User: The target is a bacterial DUF86 domain-containing protein.

Its sequence is: MPDLEIIEKRIASFIEDLQNLKKYQNVTAEDIKKDKDILWILERGIYLLIQNLLDMLAHIVSADFNEKWDSYSDINEILVKHSMITEEDKMVLNQMAGFRNRLSHEYLSLDTNVLINIINNRLTDFSKFLLIIKNYCNL

The starting nanobody is: QLQLVESGGGLVQAGGSMRLSCAASGSISRYAMGWHRQAPGKQRELVAAIFRRATAYDDSVKGRFTISRDNTKNTVYLQMNSLKVEDTAVYYCARLGINDFDFGYWGQGTQVTVSS

A model of the two together, with the target as the first chain:
């Protein structure tokens, strides 16, 4: 069994971070050009959401599936193997992991349109995976 | 249809304390609950969230505000200590679904005014 106290705390944190990002729905590229602080808020917020989500999934894999892993891609494969997520879900989670890696490398330039697209169109993916985790843990 | 009713707001001097209550017409035990506030001319912002026993706070209120819940009464509380003038806002209770289909359960709000 995963440590439910750890999962509960990460869920509360995730909700806070998600709600803070929702304030920037409808942001435009012009808004970001005028105020670069918005860029840093979006980058940090999306990074934290992805990190928190992947860490909860890694905890579940380690606690309940007793399989070794070296990368988040390994974790996502294991989740499919154990029928917790679908192949399509795995593709989305792998994209999230790749994007998190790009956000952690300051020398990699990110297209602000990708950030805008995530804020405007992809926050529901985070909610979906949080629901999968909540239901798995019977919380 | 779930209804959320806030109470406990009012006028308080800076440095003072106030406790807000949010009564729910139905069970909230399986849901994350939150307190938000909206100051004049600003967007509504999350102040505190609670999921089961776990809590999260906006940095501006950490150490001063405490969210709690009583599931037997379907009630969420916000204890606000060391109040500052910048805490002046309408405070809203909300049920924050992890499920995207459940955005819409907000109270009508209670005014908190902190005078210097």
């Amino acid at each position: 069994m995963p440590d439910l106290e750890i999962i509960e705390k990460r869920i509360a944190s995730f909700i806070e971070d998600l709600q803070n990002l929702k304030k920037y729905q409808n942001v435009t590229a012009e808004d970001i050009k005028k105020d670069k602080d918005i860029l840093w808020i979006l980058e940090r917020g999306i990074y934290l959401l992805i990190q928190n989500l992947l860490d909860m999934l890694a905890h579940i894999v380690s606690a309940d599936f007793n399989e070794k892993w070296d990368s988040y891609s390994d974790i996502n494969e294991i989740l499919v193997k154990h029928s917790m997520i679908t192949e399509e879900d795995k593709m989305v989670l792998n994209q999230m992991a790749g994007f998190r890696n790009r956000l952690s490398h300051e020398y990699l330039s990110l297209d602000t349109n990708v950030l805008i697209n995530i804020i405007n169109n992809r926050l529901t993916d985070f909610s979906k995976f949080l629901l999968i985790i909540k239901n798995y843990c019977n919380l | 249809q779930l209804q959320l009713v806030e109470s406990g707001g009012g006028l308080v001097q800076a440095g003072g304390s106030m406790r807000l209550s949010c009564a729910a017409s139905g069970s909230i035990s399986r849901y994350a609950m939150g307190w938000h506030r909206q100051a004049p001319g600003k967007q509504r912002e999350l102040v505190a969230a609670i999921f089961r026993r776990a809590t999260a706070y906006d940095d501006s209120v950490k150490g001063r505000f405490t969210i709690s819940r009583d599931n037997t009464k379907n009630t969420v509380y916000l204890q606000m200590n060391s109040l500052k003038v910048e805490d002046t806002a309408v405070y809203y209770c909300a049920r924050l679904g992890i499920n995207d289909f459940d955005f819409g359960y907000w109270g009508q709000g209670t005014q908190v005014t902190v005078s210097s």

Where is the site?

Model: It is mostly helical, spanning target Glu8 to Lys23 and Leu123 to Lys134, plus the loop residue Leu139. Numbering is sequential along each chain, with no antibody scheme. All structures and outcomes here are computed predictions, plausible but untested by experiment.

User: The first step mutates binder Ile98 to Trp in CDR3. The isoleucine only grazes target Leu131. What happens?

Model: This is expected to reduce affinity sharply. No reliable binding arrangement emerges, perhaps because the bulky indole cannot fit beside the helix. The starting design remains the baseline.

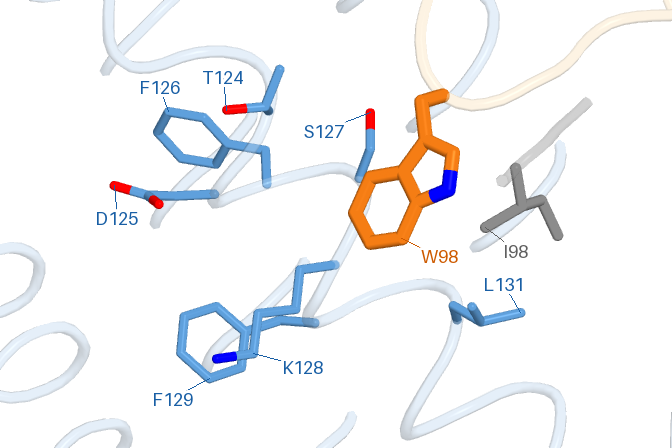
Ile98 to Trp, overlaid on the earlier pose near target Ser127 and Leu131, with the old side chain gray, the new one orange and target residues blue. Dashes in these pictures mark polar contacts in a single prediction; some don't hold up in repeat predictions, and the text doesn't count them.

User: What about Gly104 to Ala, at a CDR3 position with no consistent target contact?

Model: It is predicted to improve binding and becomes the baseline. Alanine makes no lasting contact either, so contacts do not explain the gain. It may restrict the loop's flexibility.

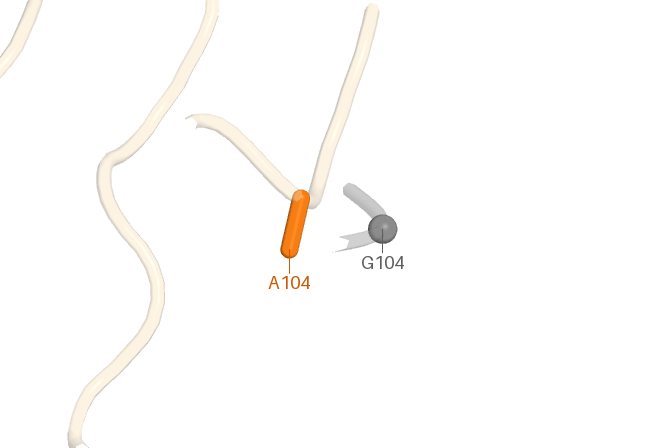
Gly104 to Ala, with no target residue near enough to draw.

User: In CDR2, Thr55 makes a backbone hydrogen bond to target Lys9. How does Thr55 to Glu fare?

Model: It is predicted to be harmless but no help, so threonine stays. Glutamate merely brushes target Ala12, which suggests that the hydrogen bond is dispensable.

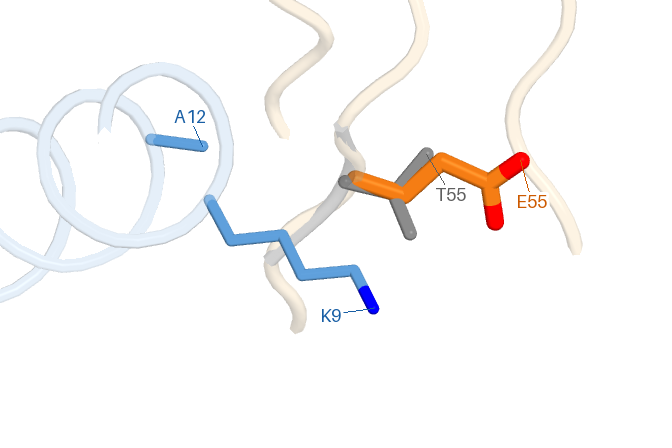
Thr55 to Glu beside target Lys9 and Ala12.

User: And Phe51 to His? This CDR2 ring rests against target Glu8, Ile11, Lys134 and Leu139.

Model: The variant is expected to be a much weaker binder and has no dependable placement. The smaller, more polar imidazole probably suits this patch poorly, as it consists of aliphatic residues and the carbon stems of charged ones.

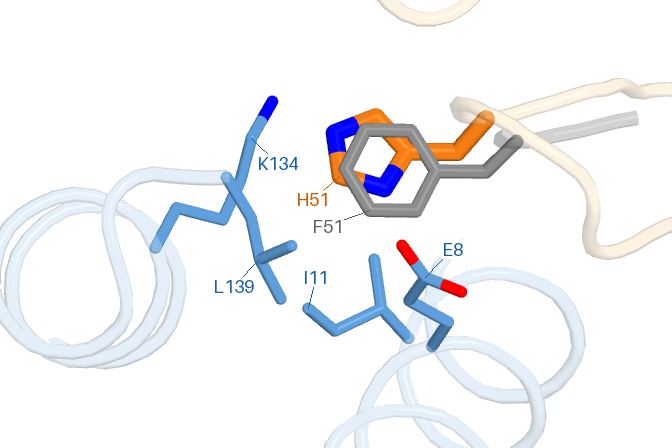
Phe51 to His among target Glu8, Ile11, Lys134 and Leu139.

User: Asp102 in CDR3 forms a salt bridge with target Lys22. What does Asp102 to Pro do?

Model: It is predicted to impair binding severely, leaving the complex uncertain. Proline removes the charge and constrains the backbone, and either could be responsible.

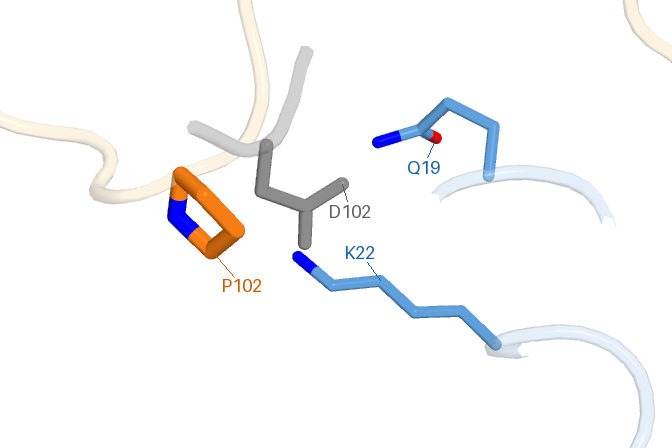
Asp102 to Pro, overlaid on the earlier pose near target Gln19 and Lys22.

User: Its neighbor Phe103 lies against target Ile15 and Gln19. What about Phe103 to Pro?

Model: That mutation is predicted to be harmful. Proline holds no regular contact, binder Asp100 loses its backbone hydrogen bond to target Ser127, and binder Phe101 comes away from Ser127 and Leu131. The ring at 103 may therefore help position the whole loop.

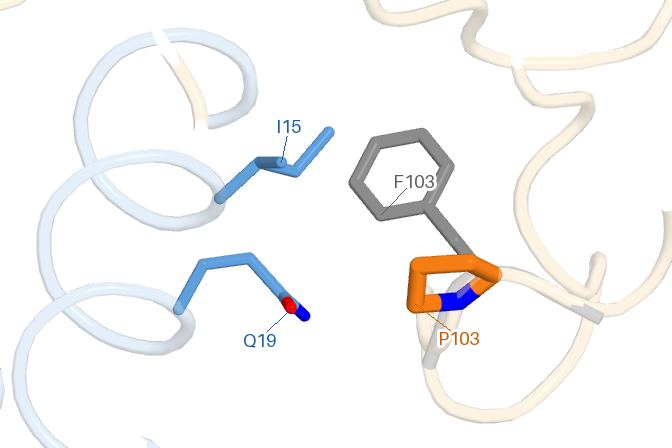
Phe103 to Pro beside target Ile15 and Gln19.

User: The next step pairs Ala32 to Gly in CDR1 with Leu96 to Glu in CDR3. The alanine skims target Ile15, while the leucine packs against it.

Model: Together they are expected to reduce affinity greatly, and no convincing complex emerges. A charge against hydrophobic Ile15 is a plausible cause, but the two effects cannot be separated.

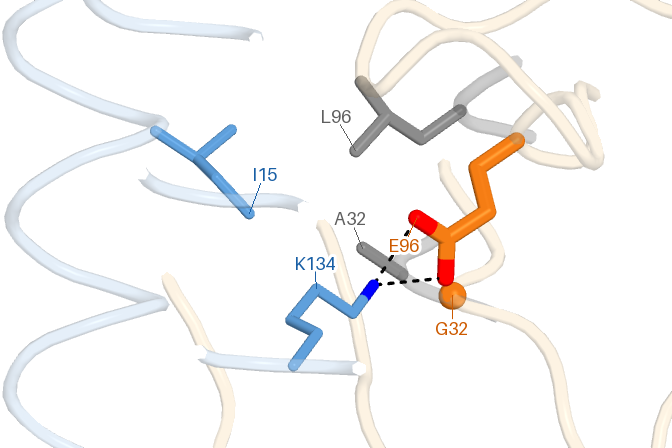
Ala32 to Gly and Leu96 to Glu, with target Ile15 and Lys134.

User: Back at binder Thr55, with its backbone bond to target Lys9, what about Thr55 to Trp?

Model: This is predicted to be very harmful, and the nanobody cannot be placed reliably. Since glutamate is tolerated here, the likely trouble is the large, rigid ring crowding the helix.

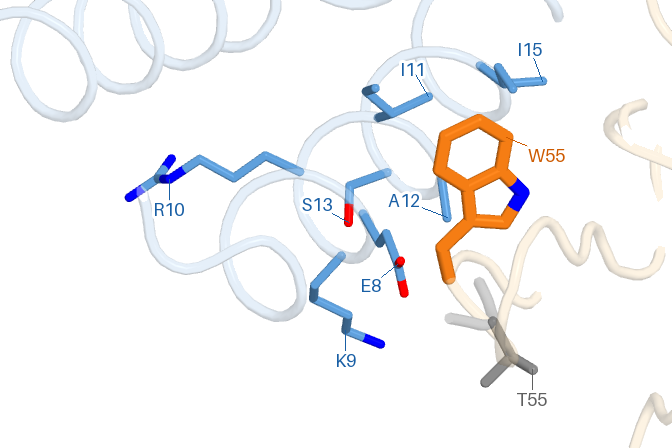
Thr55 to Trp, overlaid on the earlier pose near target Glu8, Lys9 and Ala12.

User: What if Arg30 to Gly in CDR1 comes with Tyr57 to Val in CDR2? The arginine sits near target Lys134, and the tyrosine lightly touches target Glu16.

Model: The pair is expected to enhance affinity, and both join Ala104 in the baseline. Gly30 just reaches Lys134, and Val57 still only grazes Glu16. Relieving repulsion between two positive charges may help, though neither mutation can be credited alone.

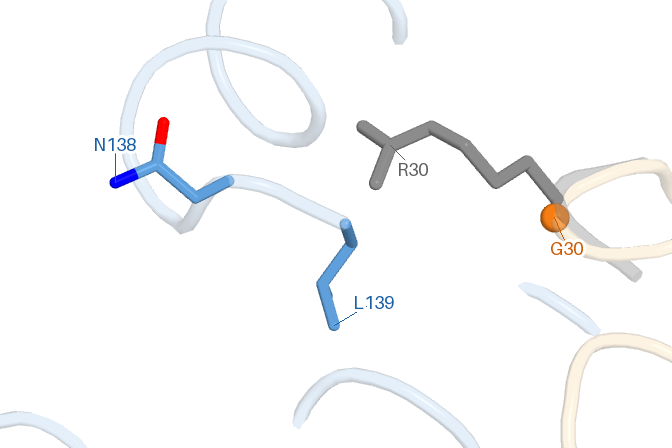
Arg30 to Gly near target Asn138 and Leu139.

User: Phe101 in CDR3 lies across target Ser127, Leu130, Leu131 and Lys134. How does Phe101 to Tyr compare?

Model: It is expected to be a far weaker binder, with no well-defined fit. The added hydroxyl may be hard to accommodate against the leucines, because of either its size or its polarity.

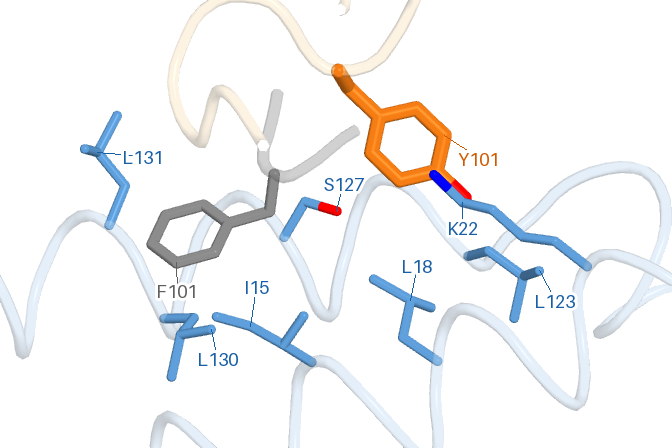
Phe101 to Tyr, overlaid on the earlier pose near target Ser127, Leu130 and Leu131.

User: And Phe103 to Leu, replacing the ring that meets target Ile15 and Gln19?

Model: That is predicted to impair binding greatly. Leucine does not keep those contacts. Binder Ile98 gains packing against target Leu130 and Lys134, but binder Phe101 leaves Leu130 and Leu131, and binder Asp100 loses its bond to Ser127. As with proline, the loop's contacts change, so hydrophobicity alone seems insufficient at 103.

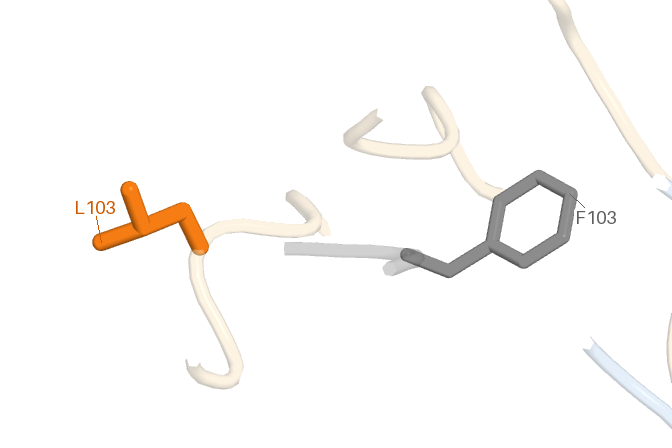
Phe103 to Leu, with the old binder overlaid on the new pose and no target residue within drawing range.

User: Another step combines Arg52 to Met in CDR2 with Asn99 to Asp in CDR3. The arginine contacts target Leu139 and forms a salt bridge with Glu8, while the asparagine hardly reaches target Leu131.

Model: The combination is expected to reduce affinity steeply. The nanobody sits differently, with Met52 against target Asp17, Asn20 and Gly45, and its Asp99 without a stable partner. Losing the salt bridge may release an anchor, although either mutation could contribute.

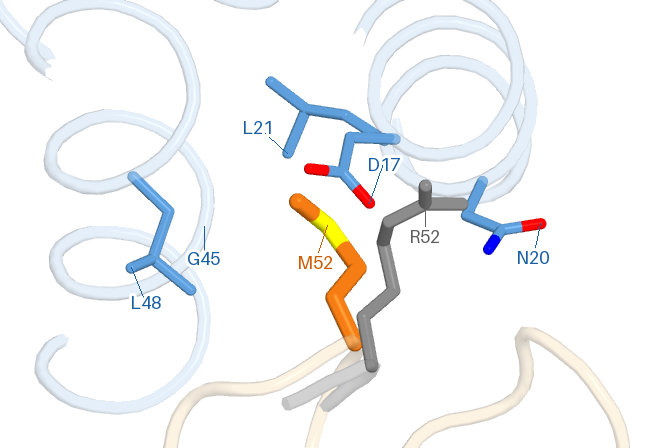
Arg52 to Met, with the old binder overlaid on the new pose near target Asp17, Asn20 and Gly45.

User: What about Asp102 to Tyr? The aspartate both packs and pairs its charge with target Lys22.

Model: It is predicted to impair binding. Tyrosine leans on target Leu18 and Lys22 and hydrogen bonds to the backbone of Leu123, but the salt bridge goes, and binder Phe103 loses target Ile15. Along with the proline result, this suggests that the negative charge matters.

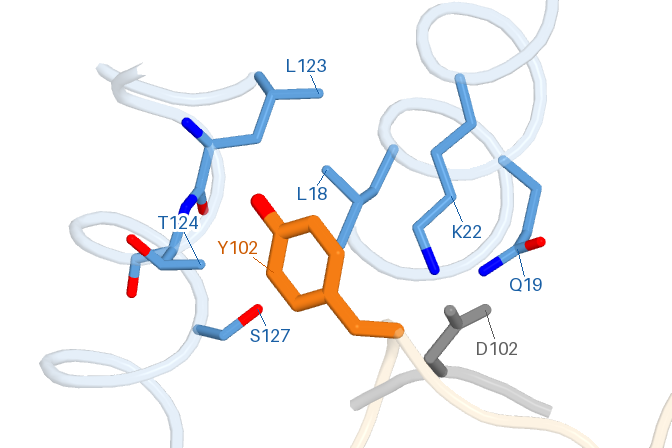
Asp102 to Tyr near target Leu18, Lys22 and Leu123.

User: What does Arg52 to Met do alone, given the arginine's contacts with target Glu8 and Leu139?

Model: It is predicted to be highly harmful even with binder Asn99 intact, and gives no trustworthy complex. Methionine offers a long side chain without charge, which points to the Glu8 salt bridge as an anchor.

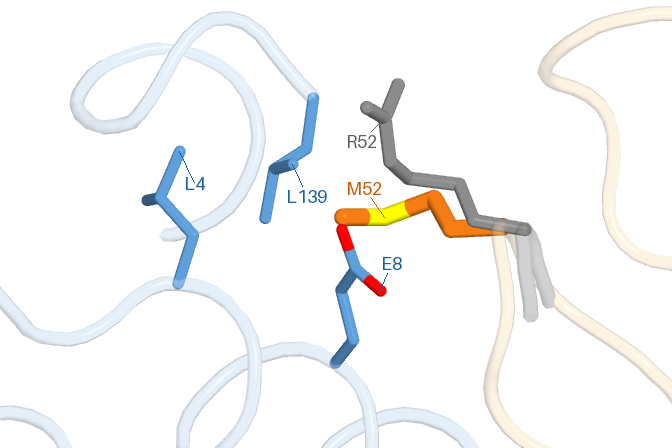
Arg52 to Met, overlaid on the earlier pose near target Leu4, Glu8 and Leu139.

User: How about Phe101 to Val, replacing the ring on target Ser127, Leu130, Leu131 and Lys134?

Model: This is expected to be a much stronger binder and becomes the baseline. Valine nestles against target Leu18, Leu123 and Thr124, with a backbone hydrogen bond to Gln19. Binder Asn99 takes over from Asp100 in making a backbone bond to target Ser127. Farther away, binder Gln43 meets target Lys23, and binder Arg53 gains a salt bridge with target Glu8. The compact side chain probably lets CDR3 settle between the helices.

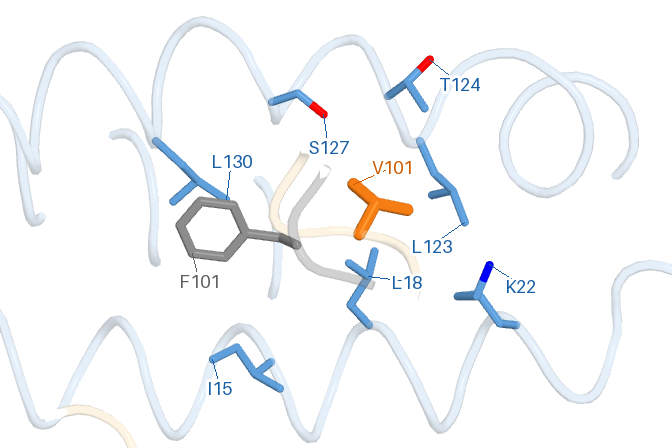
Phe101 to Val among target Leu18, Leu123, Thr124 and Ser127.

User: With that valine against target Leu18, Leu123 and Thr124, what follows from Val101 to Thr?

Model: It is expected to reduce affinity considerably. Threonine keeps the Leu18 contact and the Gln19 backbone bond but loses Leu123 and Thr124. It hydrogen bonds to target Ser127, while binder Asn99 loses its own bond there. The two side chains are similar in shape, so polarity is the likely problem.

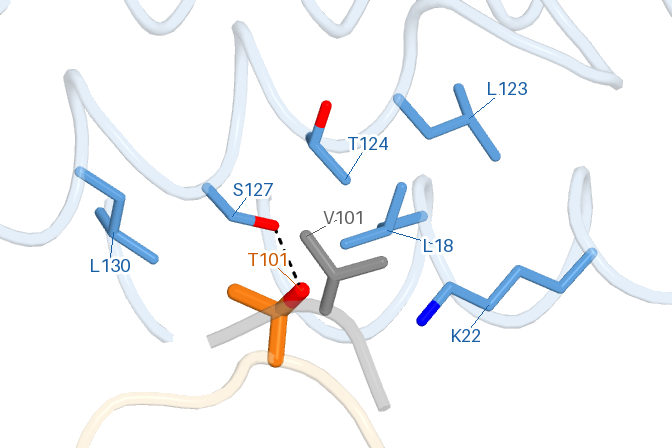
Val101 to Thr near target Leu18, Leu123, Thr124 and Ser127.

User: And Asn99 to Thr, where the asparagine now has that backbone bond to target Ser127?

Model: The mutation is predicted to be very harmful. Threonine rests on target Leu131 instead, and binder Gln43, Arg53 and Asp100 lose contacts with target Lys23, Glu8 and Leu130, respectively. Branching near the backbone may disturb the loop shape that supports them.

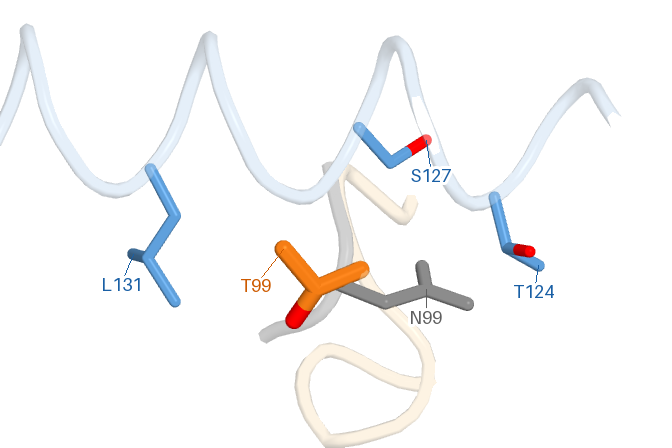
Asn99 to Thr beside target Thr124, Ser127 and Leu131.

User: Which design ranks highest overall?

Model: The one carrying Arg30 to Gly, Tyr57 to Val, Phe101 to Val and Gly104 to Ala. It is expected to be a far stronger binder than the start, and its interface is predicted with confidence.

Its sequence is: QLQLVESGGGLVQAGGSMRLSCAASGSISGYAMGWHRQAPGKQRELVAAIFRRATAVDDSVKGRFTISRDNTKNTVYLQMNSLKVEDTAVYYCARLGINDVDFAYWGQGTQVTVSS

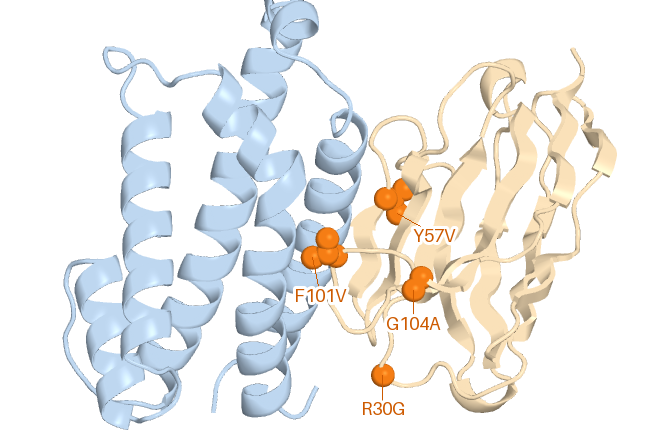
The whole final complex, with the target pale blue, the binder pale orange and side chains that differ from the start as orange spheres.

User: What does this target want from a binder?

Model: The predictions favor well-fitted hydrophobic contacts flanked by complementary charges. In CDR2, that means Phe51 on the patch around target Ile11 and Leu139, and a positive Arg52 facing target Glu8. In CDR3, they favor small, nonpolar Val101 against target Leu18 and Leu123, negative Asp102 beside target Lys22, and aromatic Phe103 on target Ile15 and Gln19. Binder Asn99 and Ala104 appear to support the loop.

Paired mutations suggest, less firmly, keeping binder position 96 hydrophobic and avoiding a positive charge at 30. The predictions disfavor tryptophan at 55 or 98, proline at 102 or 103, and hydroxyl-bearing side chains at 101. Even conservative replacements, such as histidine at 51 or leucine at 103, are expected to reduce affinity greatly.